# A nanobody at the helical face of a PIN-like protein

The starting design was a 126-residue nanobody set against the helices and neighbouring loops of its target, a bacterial DUF5615 family PIN-like protein.

Target sequence: MGEPIRFYFDHHVPAAVADGLRRRGIDVLTSTEAGRSRARDLDLVRLSRDEGRVIVTFDEDFLVLAGEVEDHAGIVYCPATKYGIGQLIHALFLVHGVLDVVDMRNHVEFL

Starting nanobody: QVQLQESGGGLVQAGGSLRLSCAASGNLDDFDLVGWYRQAPGKERELVASIIVGRRLNYADSVKGRFTISRDNAKNTVYLQMNSLKPEDTAVYYCAALRWNPDYDDYDIDNAIDYWGQGTQVTVSS

Backbone model:
């Protein structure tokens, strides 16, 4: 089993989702905690790549960026209205449980 | 209705080893997480090690390289092999299991069901 995924939450993802994952031993950093709430999407892709964190986002603009950059650490995309808090925690828990860092490299996982 | 029973705790000298066992009344394959948490006096309960979706082994940084989680499906038992024990490993160790309720439709809350054992004391003397 390869290296476990660590997540980076875009500022639109509720803090309660981060809390639910952390109680289950999953490493999550939010844009708010990193002081990046106002960072541009491309800057977040580059920073998360450099830190080895998979971005979680509701924003379709990250899908366009994933196609344009040479390298990224992975993106999990979820439509904003698809899941409630508990459902999103469960979906991300499964992503963490099934996929590793190598699986996510330059990959977009659609929820 | 799922019951978890820990055993194997006790007093051990620093540098020693213990093996904890957790017998489950249900099928281990029914859980999204099985594992071990611990709580030292005055501290919050923290994850020590877990098996996620029957395959991913996850460890707290403080125990990596010293502790090993494993399971025996025939016995419905999860183990924690604890080597190179330190006084800071002193805590009550709890077996835990987590199952997501696929039929639960409360959109706004965490819909996992958590099961806990009663705990077993591990004391590491210097």
């Amino acid at each position: 089993m390869g290296e476990p995924i660590r997540f980076y939450f875009d500022h639109h993802v509720p803090a309660a989702v981060a809390d639910g994952l952390r109680r289950r031993g999953i490493d999550v950093l939010t844009s708010t905690e990193a002081g990046r709430s106002r960072a541009r999407d491309l800057d977040l892709v580059r920073l998360s790549r450099d830190e080895g964190r998979v971005i979680v986002t509701f924003d379709e603009d990250f899908l366009v960026l994933a196609g344009e950059v040479e390298d990224h650490a992975g993106i999990v995309y979820c439509p904003a209205t698809k899941y409630g808090i508990g459902q999103l925690i469960h979906a991300l828990f499964l992503v963490h449980g099934v996929l590793d860092v190598v699986d996510m490299r330059n990959h977009v996982e659609f929820l | 209705q799922v019951q978890l029973q820990e055993s194997g705790g006790g007093l051990v000298q620093a540098g020693g080893s213990l093996r904890l066992s957790c017998a489950a009344s249900g099928n281990l394959d029914d859980f999204d997480l099985v594992g071990w948490y611990r709580q030292a006096p005055g501290k919050e309960r923290e994850l020590v090690a877990s098996i996620i979706v029957g395959r991913r082994l996850n460890y707290a940084d403080s125990v990596k390289g010293r502790f090993t989680i494993s399971r025996d499906n025939a016995k419905n038992t999860v183990y924690l092999q604890m080597n190179s024990l330190k006084p800071e490993d002193t805590a009550v160790y709890y077996c835990a299991a987590l199952r997501w309720n696929p039929d639960y439709d409360d959109y706004d809350i965490d819909n996992a069901i958590d099961y806990w054992g009663q705990g077993t004391q591990v004391t590491v003397s210097s």

All interfaces were generated by a model, and effects on binding were predicted from them, not measured. Residues are numbered sequentially along each chain, not by an antibody scheme.

The binder's Asp32, Leu33, Ile52 and Trp100 gathered around target Phe93. In CDR2, binder Arg56 hydrogen-bonded to the target backbone at Gly2, His96 and Leu99. In CDR3, binder Asp110 formed salt bridges with target Arg23 and Arg24. Each variant was made from the best design so far, called the incumbent.

## CDR2 and CDR3 against the helices

The first variant changed binder Ile52 to Asn, Arg55 to Thr, Asn58 to Phe and Asp110 to Gln, and greatly underperformed the start in silico. Neutral Gln110 lost the salt bridges to target Arg23 and Arg24, Thr55 no longer reached target Met1, and the nanobody shifted. The lost charge pairing probably contributed, though it could not be separated from the other edits.

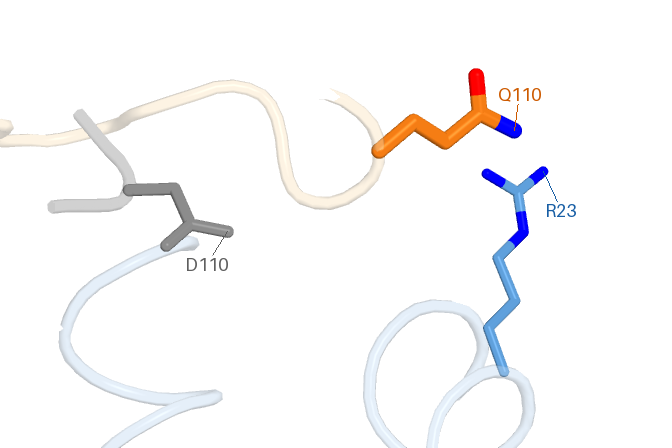
Binder Asp110 (gray) to Gln (orange) is shown with target Arg23 (blue), the old binder overlaid on the new pose. Here and below, any dashes link polar atoms that lie close in one sampled model; the text counts only contacts that most of the models share.

Changing binder Val53 to Leu and Trp100 to Phe was predicted to be helpful. The longer Leu53 reached target Leu94 as well as Gly97. Phe100 kept the tryptophan's contacts with target Ile89, His90 and Phe93 and added Arg24, suggesting a better hydrophobic fit. Binder Asp105 gained hydrogen bonds to the backbone of target Gly86 and Gln87, while binder Tyr107 lost its bond to target Ile85 and binder Asp110 its bridge to target Arg23. Both edits passed into the new incumbent.

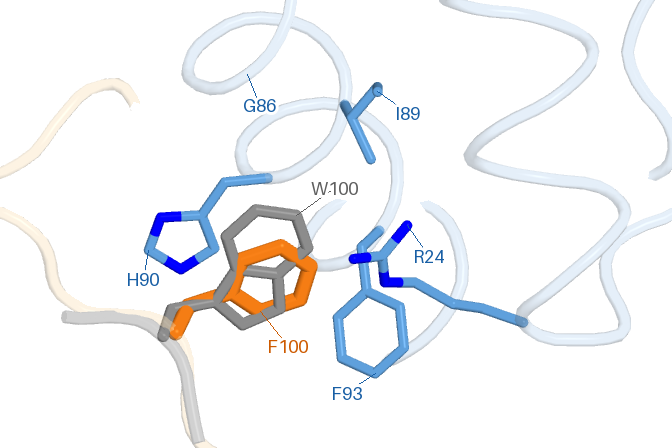
Binder Trp100 to Phe is shown among target Arg24, Ile89, His90 and Phe93.

With binder Leu53 to Trp, Leu98 to Ile, Asp105 to Thr and Tyr107 to Phe, the nanobody was much less likely to bind, by the model. Trp53 left target Gly97, Ile98 only grazed target Arg24, and Thr105 gave up the aspartate's hydrogen bonds. Renewed salt bridges from binder Asp110 and added backbone bonds apparently did not compensate.

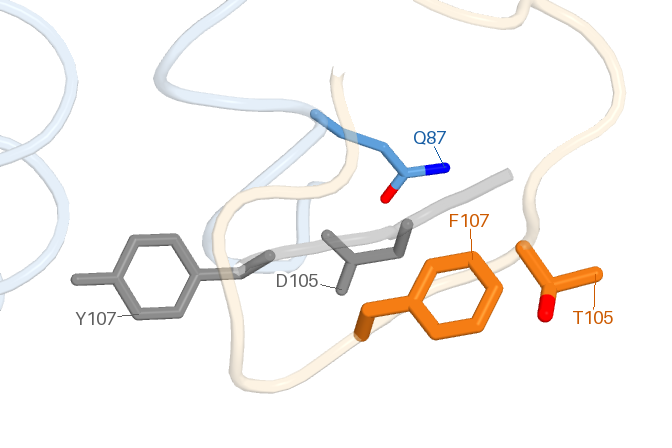
Binder Tyr107 to Phe and Asp105 to Thr appear with target Gln87, the old binder overlaid on the new pose.

The edits of binder Gly54 to Arg and Leu98 to Glu were predicted to be harmless but no improvement, so the incumbent stayed. Glu98 made a salt bridge with target Arg24, whereas Arg54 found no lasting partner. Binder Asn58 and Asp105 lost hydrogen bonds to target Gly25 and Gln87, respectively, which may have offset the gain.

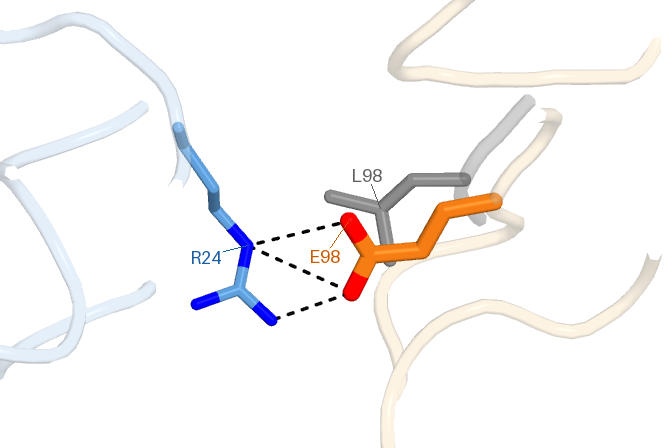
Binder Leu98 to Glu is shown beside target Arg24.

## The surface around target Phe93

Changing binder Phe100 to Leu and Ala112 to Tyr was expected to hurt greatly. Leu100 kept target His90 and Phe93 but lost Arg24 and Ile89, suggesting that leucine covered less of this patch than a flat ring. Ala112 had lain against target Arg23 and Arg24, bonding to the latter through its own backbone, whereas the bulkier tyrosine only brushed them.

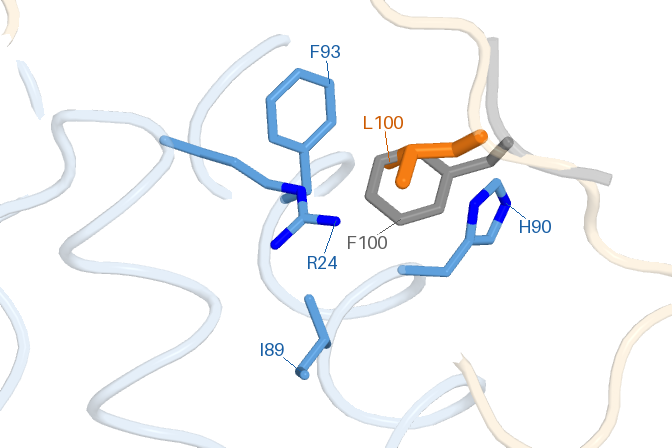
Binder Phe100 to Leu appears with target Arg24, Ile89, His90 and Phe93.

A variant with binder Phe100 to Gln and Ala112 to Gln underperformed by a wide margin in silico. Neither glutamine held a contact with the target, the nanobody moved, and binder Asp105 lost its hydrogen bonds. A polar amide was plausibly a poor substitute for the ring against target Ile89 and Phe93.

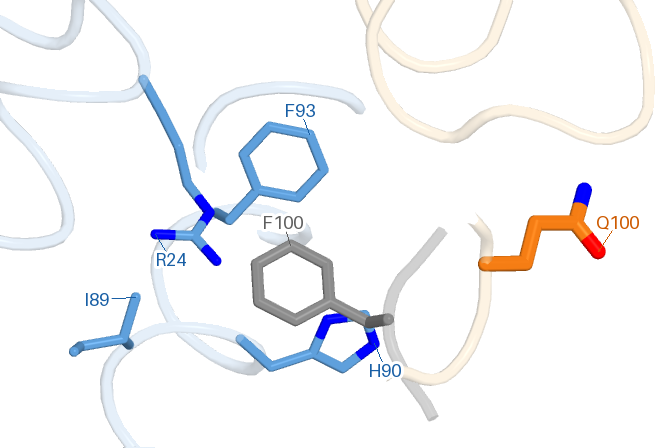
Binder Phe100 to Gln appears with target Arg24, Ile89, His90 and Phe93.

Together, binder Leu33 to Ala, Leu53 to Met, Ile109 to Asp and Asp110 to Lys were predicted to be very harmful. Met53 added target Val98 and Asp109 paired with target Arg23, but the short Ala33 scarcely reached target Phe93, which binder Asp32 also left. Lys110 had no stable partner. Thinner cover of the ring and a positive charge near the target's arginines were both possible causes.

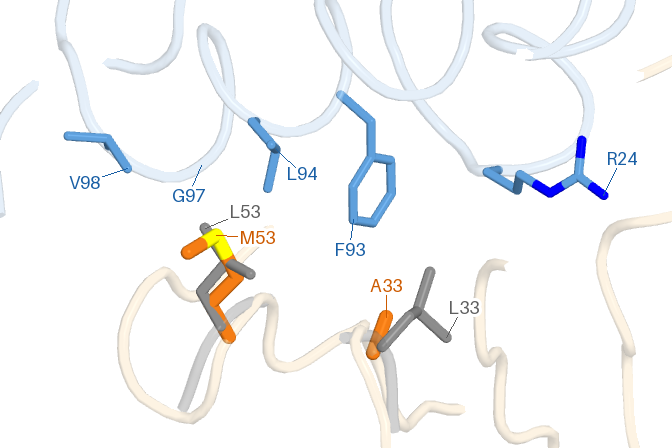
Binder Leu53 to Met and Leu33 to Ala are shown with target Arg24, Phe93, Leu94, Gly97 and Val98.

## The target's N terminus and loops

Binder Leu33 to Arg, Arg55 to Lys, Arg56 to Phe and Asp110 to Leu made a variant far less likely to bind, by the model. It could not be placed reliably, so its contacts were unknown. A phenylalanine side chain, however, could not have donated the hydrogen bonds that Arg56 had offered the target backbone.

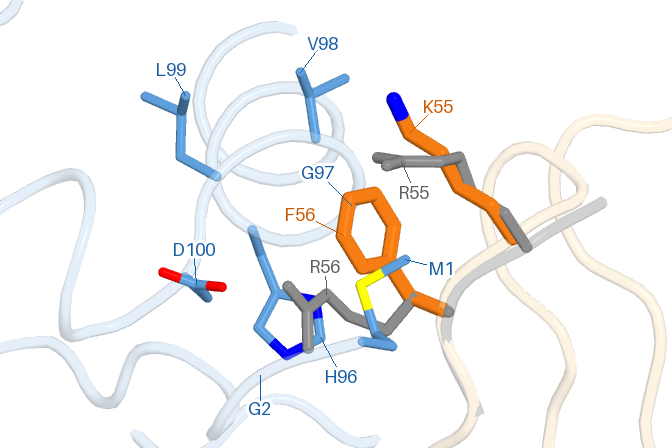
Binder Arg56 to Phe and Arg55 to Lys are overlaid on the incumbent's pose, with target Met1, Gly2, His96 and Leu99.

The combination of binder Asp32 to Gln, Leu53 to Lys, Asp105 to Leu and Asp110 to Ala was expected to hurt severely. No trustworthy placement emerged to explain why. Judging from the incumbent, Lys53 would have brought charge to the nonpolar target Leu94, and Leu105 lacked the aspartate's hydrogen-bonding group.

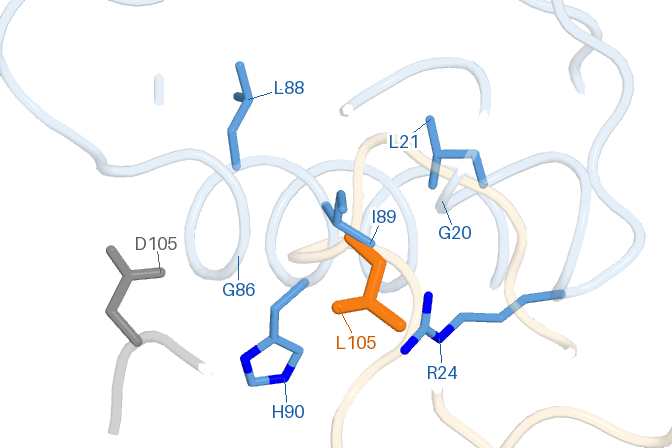
Binder Asp105 to Leu is overlaid on the incumbent's pose, with target Arg24, Gly86, Ile89 and His90.

A variant carrying binder Arg55 to Val, Arg56 to Met, Ile109 to Trp and Ala112 to Trp underperformed in silico. Met56 still rested on target Met1, Pro4 and Gly97 but made none of the arginine's hydrogen bonds. Trp112 settled against target Arg24 and Phe93, while binder Leu98 and Phe100 lost touch with that arginine. The added bulk seemingly could not replace polar anchoring.

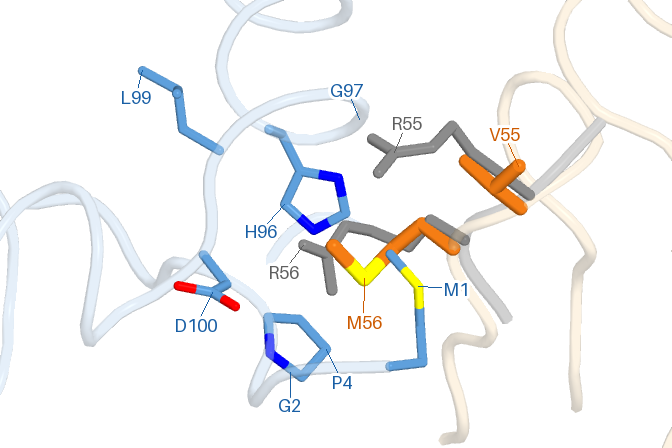
Binder Arg56 to Met and Arg55 to Val are shown with target Met1, Gly2, Pro4, His96, Gly97 and Leu99.

## The target's arginine pair and exposed backbone

With binder Leu98 to Glu, Pro102 to Leu, Ala112 to Gly and Asp114 to Ile, the variant outperformed the incumbent in silico. Glu98 formed salt bridges with target Arg23 and Arg24, and Leu102 reached target His90, which the proline had not held. Gly112 and Ile114 made only glancing contacts. Binder Asp105 lost its hydrogen bonds, but binder Tyr107 and Ile109 paired backbone to backbone with target Ile85 and Gly86. Since Glu98 had brought no net gain alongside Arg54, the benefit probably depended on the combination. All four edits were carried forward.

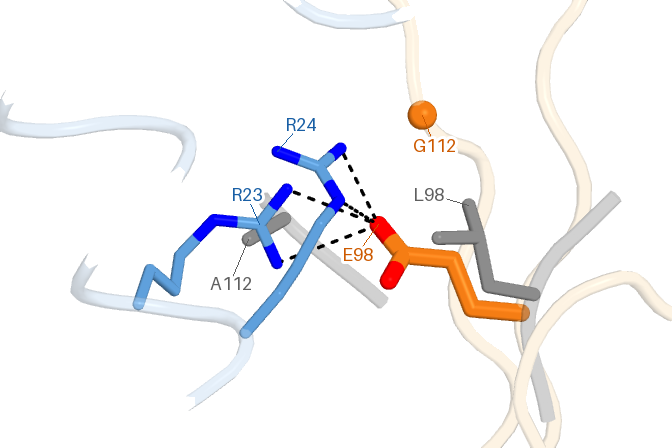
Binder Leu98 to Glu and Ala112 to Gly are shown beside target Arg23 and Arg24.

Changing binder Leu53 to Pro, Arg55 to Ser, Arg56 to Lys and Gly112 to Ser was predicted to be very harmful. Pro53 lost target Gly97, and Ser55 dropped the bonds to the backbone of target Gly97 and Val98. Lys56 still bonded to target His96 and Leu99 but lost Met1, Gly2 and Pro4. This loosening of CDR2 likely outweighed a new hydrogen bond from Ser112 to target Arg24.

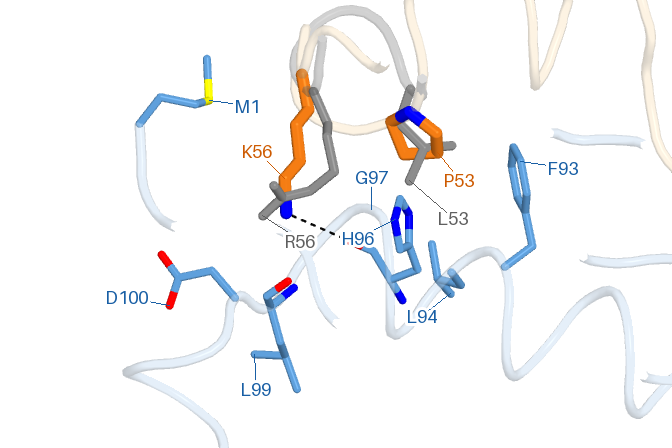
Binder Arg56 to Lys and Leu53 to Pro appear with target Met1, Phe93, Leu94, His96, Gly97 and Leu99.

Binder Ile109 to Glu and Ile114 to Val were expected neither to help nor to hurt, and were not kept. Glu109 preserved the bond to target Gly86, presumably because it ran through the backbone and did not need the isoleucine side chain. Val114, like its predecessor, only skimmed target Arg23.

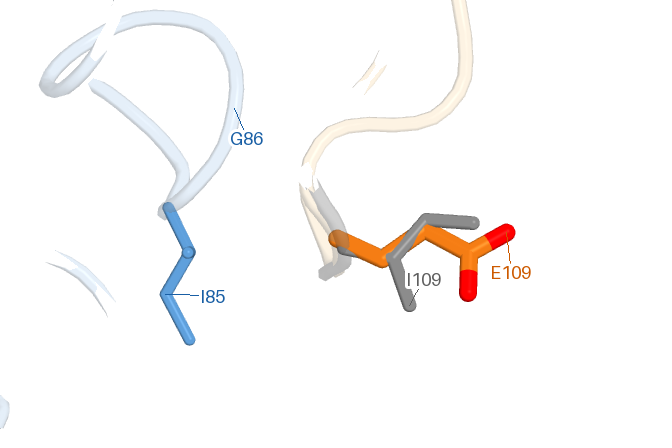
Binder Ile109 to Glu is shown with target Ile85 and Gly86.

## Along the target helix from Ile85 to Val98

The model rated a variant with binder Leu53 to His and Tyr107 to Phe less likely to bind. His53 kept target Phe93 but lost Leu94 and Gly97, and nearby binder Arg55 lost its hydrogen bonds. Phe107 left target Gly84 but retained Ile85 and Gln87. The greater disturbance lay in CDR2, hinting that a polar ring suited that spot less well than leucine.

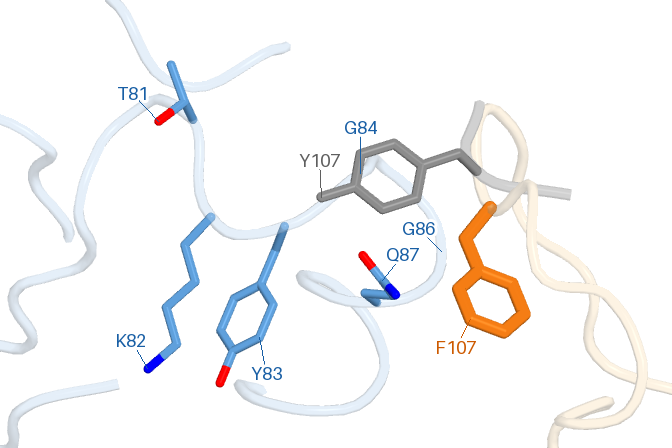
Binder Tyr107 to Phe is shown with target Tyr83, Gly84, Gly86 and Gln87.

The pair of binder edits Leu53 to Val and Asn58 to Arg was expected to hurt greatly. The shorter Val53 reached only target Gly97. Arg58 exchanged a hydrogen bond to target Gly25 for contact with target Pro4 and His96, while binder Tyr37 and Leu47 came away from target Arg23 and Gly25. Either edit could have contributed.

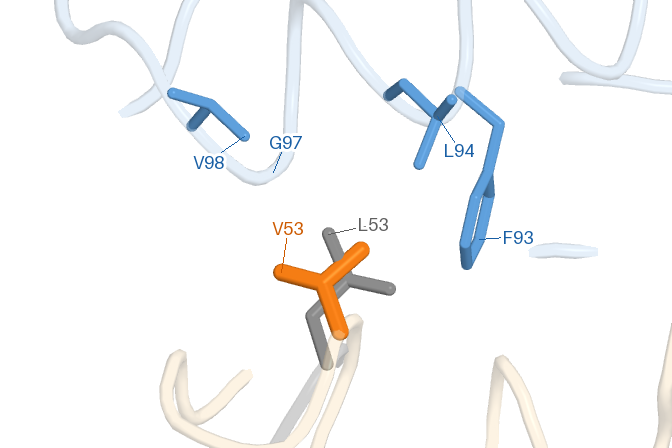
Binder Leu53 to Val appears with target Phe93, Leu94, Gly97 and Val98.

A variant with binder Glu98 to Asp, Phe100 to Ser, Leu102 to Glu and Tyr107 to Leu heavily underperformed in silico. The shorter Asp98 bridged to target Arg24 but not Arg23. Ser100 offered a hydrogen bond to target His90 in place of the ring's broad contact, and Glu102 and Leu107 both disengaged. Lost reach and nonpolar surface probably both mattered.

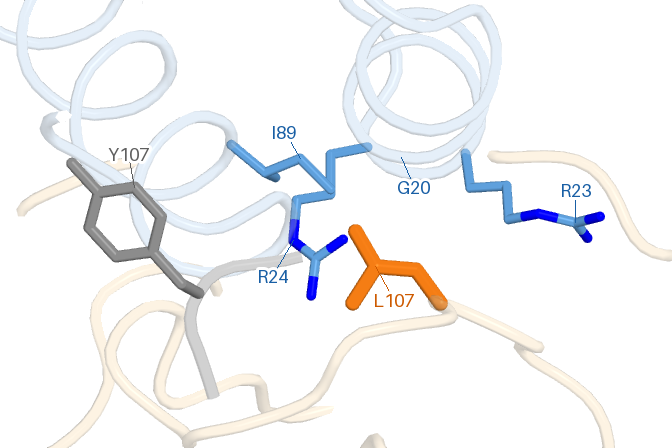
Binder Tyr107 to Leu appears with target Gly20, Arg23, Arg24 and Ile89, the old binder overlaid on the new pose.

## The interface as a whole

The best design carried Val53 to Leu, Leu98 to Glu, Trp100 to Phe, Pro102 to Leu, Ala112 to Gly and Asp114 to Ile. It far outperformed the start in silico, with a confidently predicted interface.

Final nanobody: QVQLQESGGGLVQAGGSLRLSCAASGNLDDFDLVGWYRQAPGKERELVASIILGRRLNYADSVKGRFTISRDNAKNTVYLQMNSLKPEDTAVYYCAAERFNLDYDDYDIDNGIIYWGQGTQVTVSS

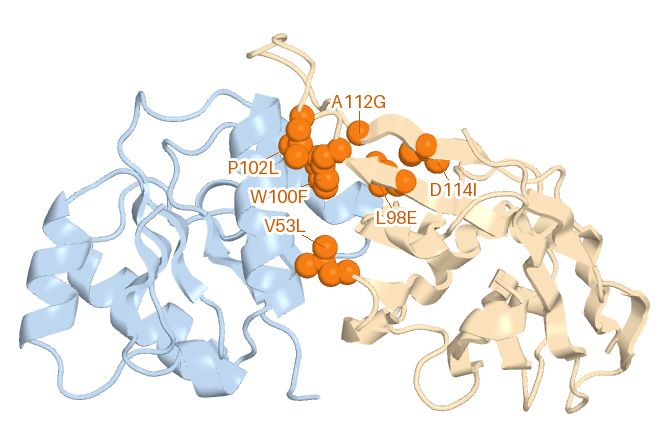
The final complex shows the target in pale blue and the binder in pale orange, with side chains that differ from the start as orange spheres.

The predictions favored nonpolar cover along the target helix bearing Phe93, from binder Leu33, Ile52, Leu53, Phe100 and Leu102. They favored acids at binder positions 98 and 110 opposite target Arg23 and Arg24, with glutamate's reach at 98. They also favored hydrogen bonds to the target backbone, from the side chains of binder Arg55, Arg56 and Asn58 and the main chain of binder Tyr107 and Ile109.

Binder positions 109 and 114 tolerated some change. The predictions disfavored variants that removed the ring at binder position 100, replaced binder Leu53, Asp110 or the CDR2 arginines, or put bulk at position 112. Because the edits always came in groups, each of these preferences remained an inference.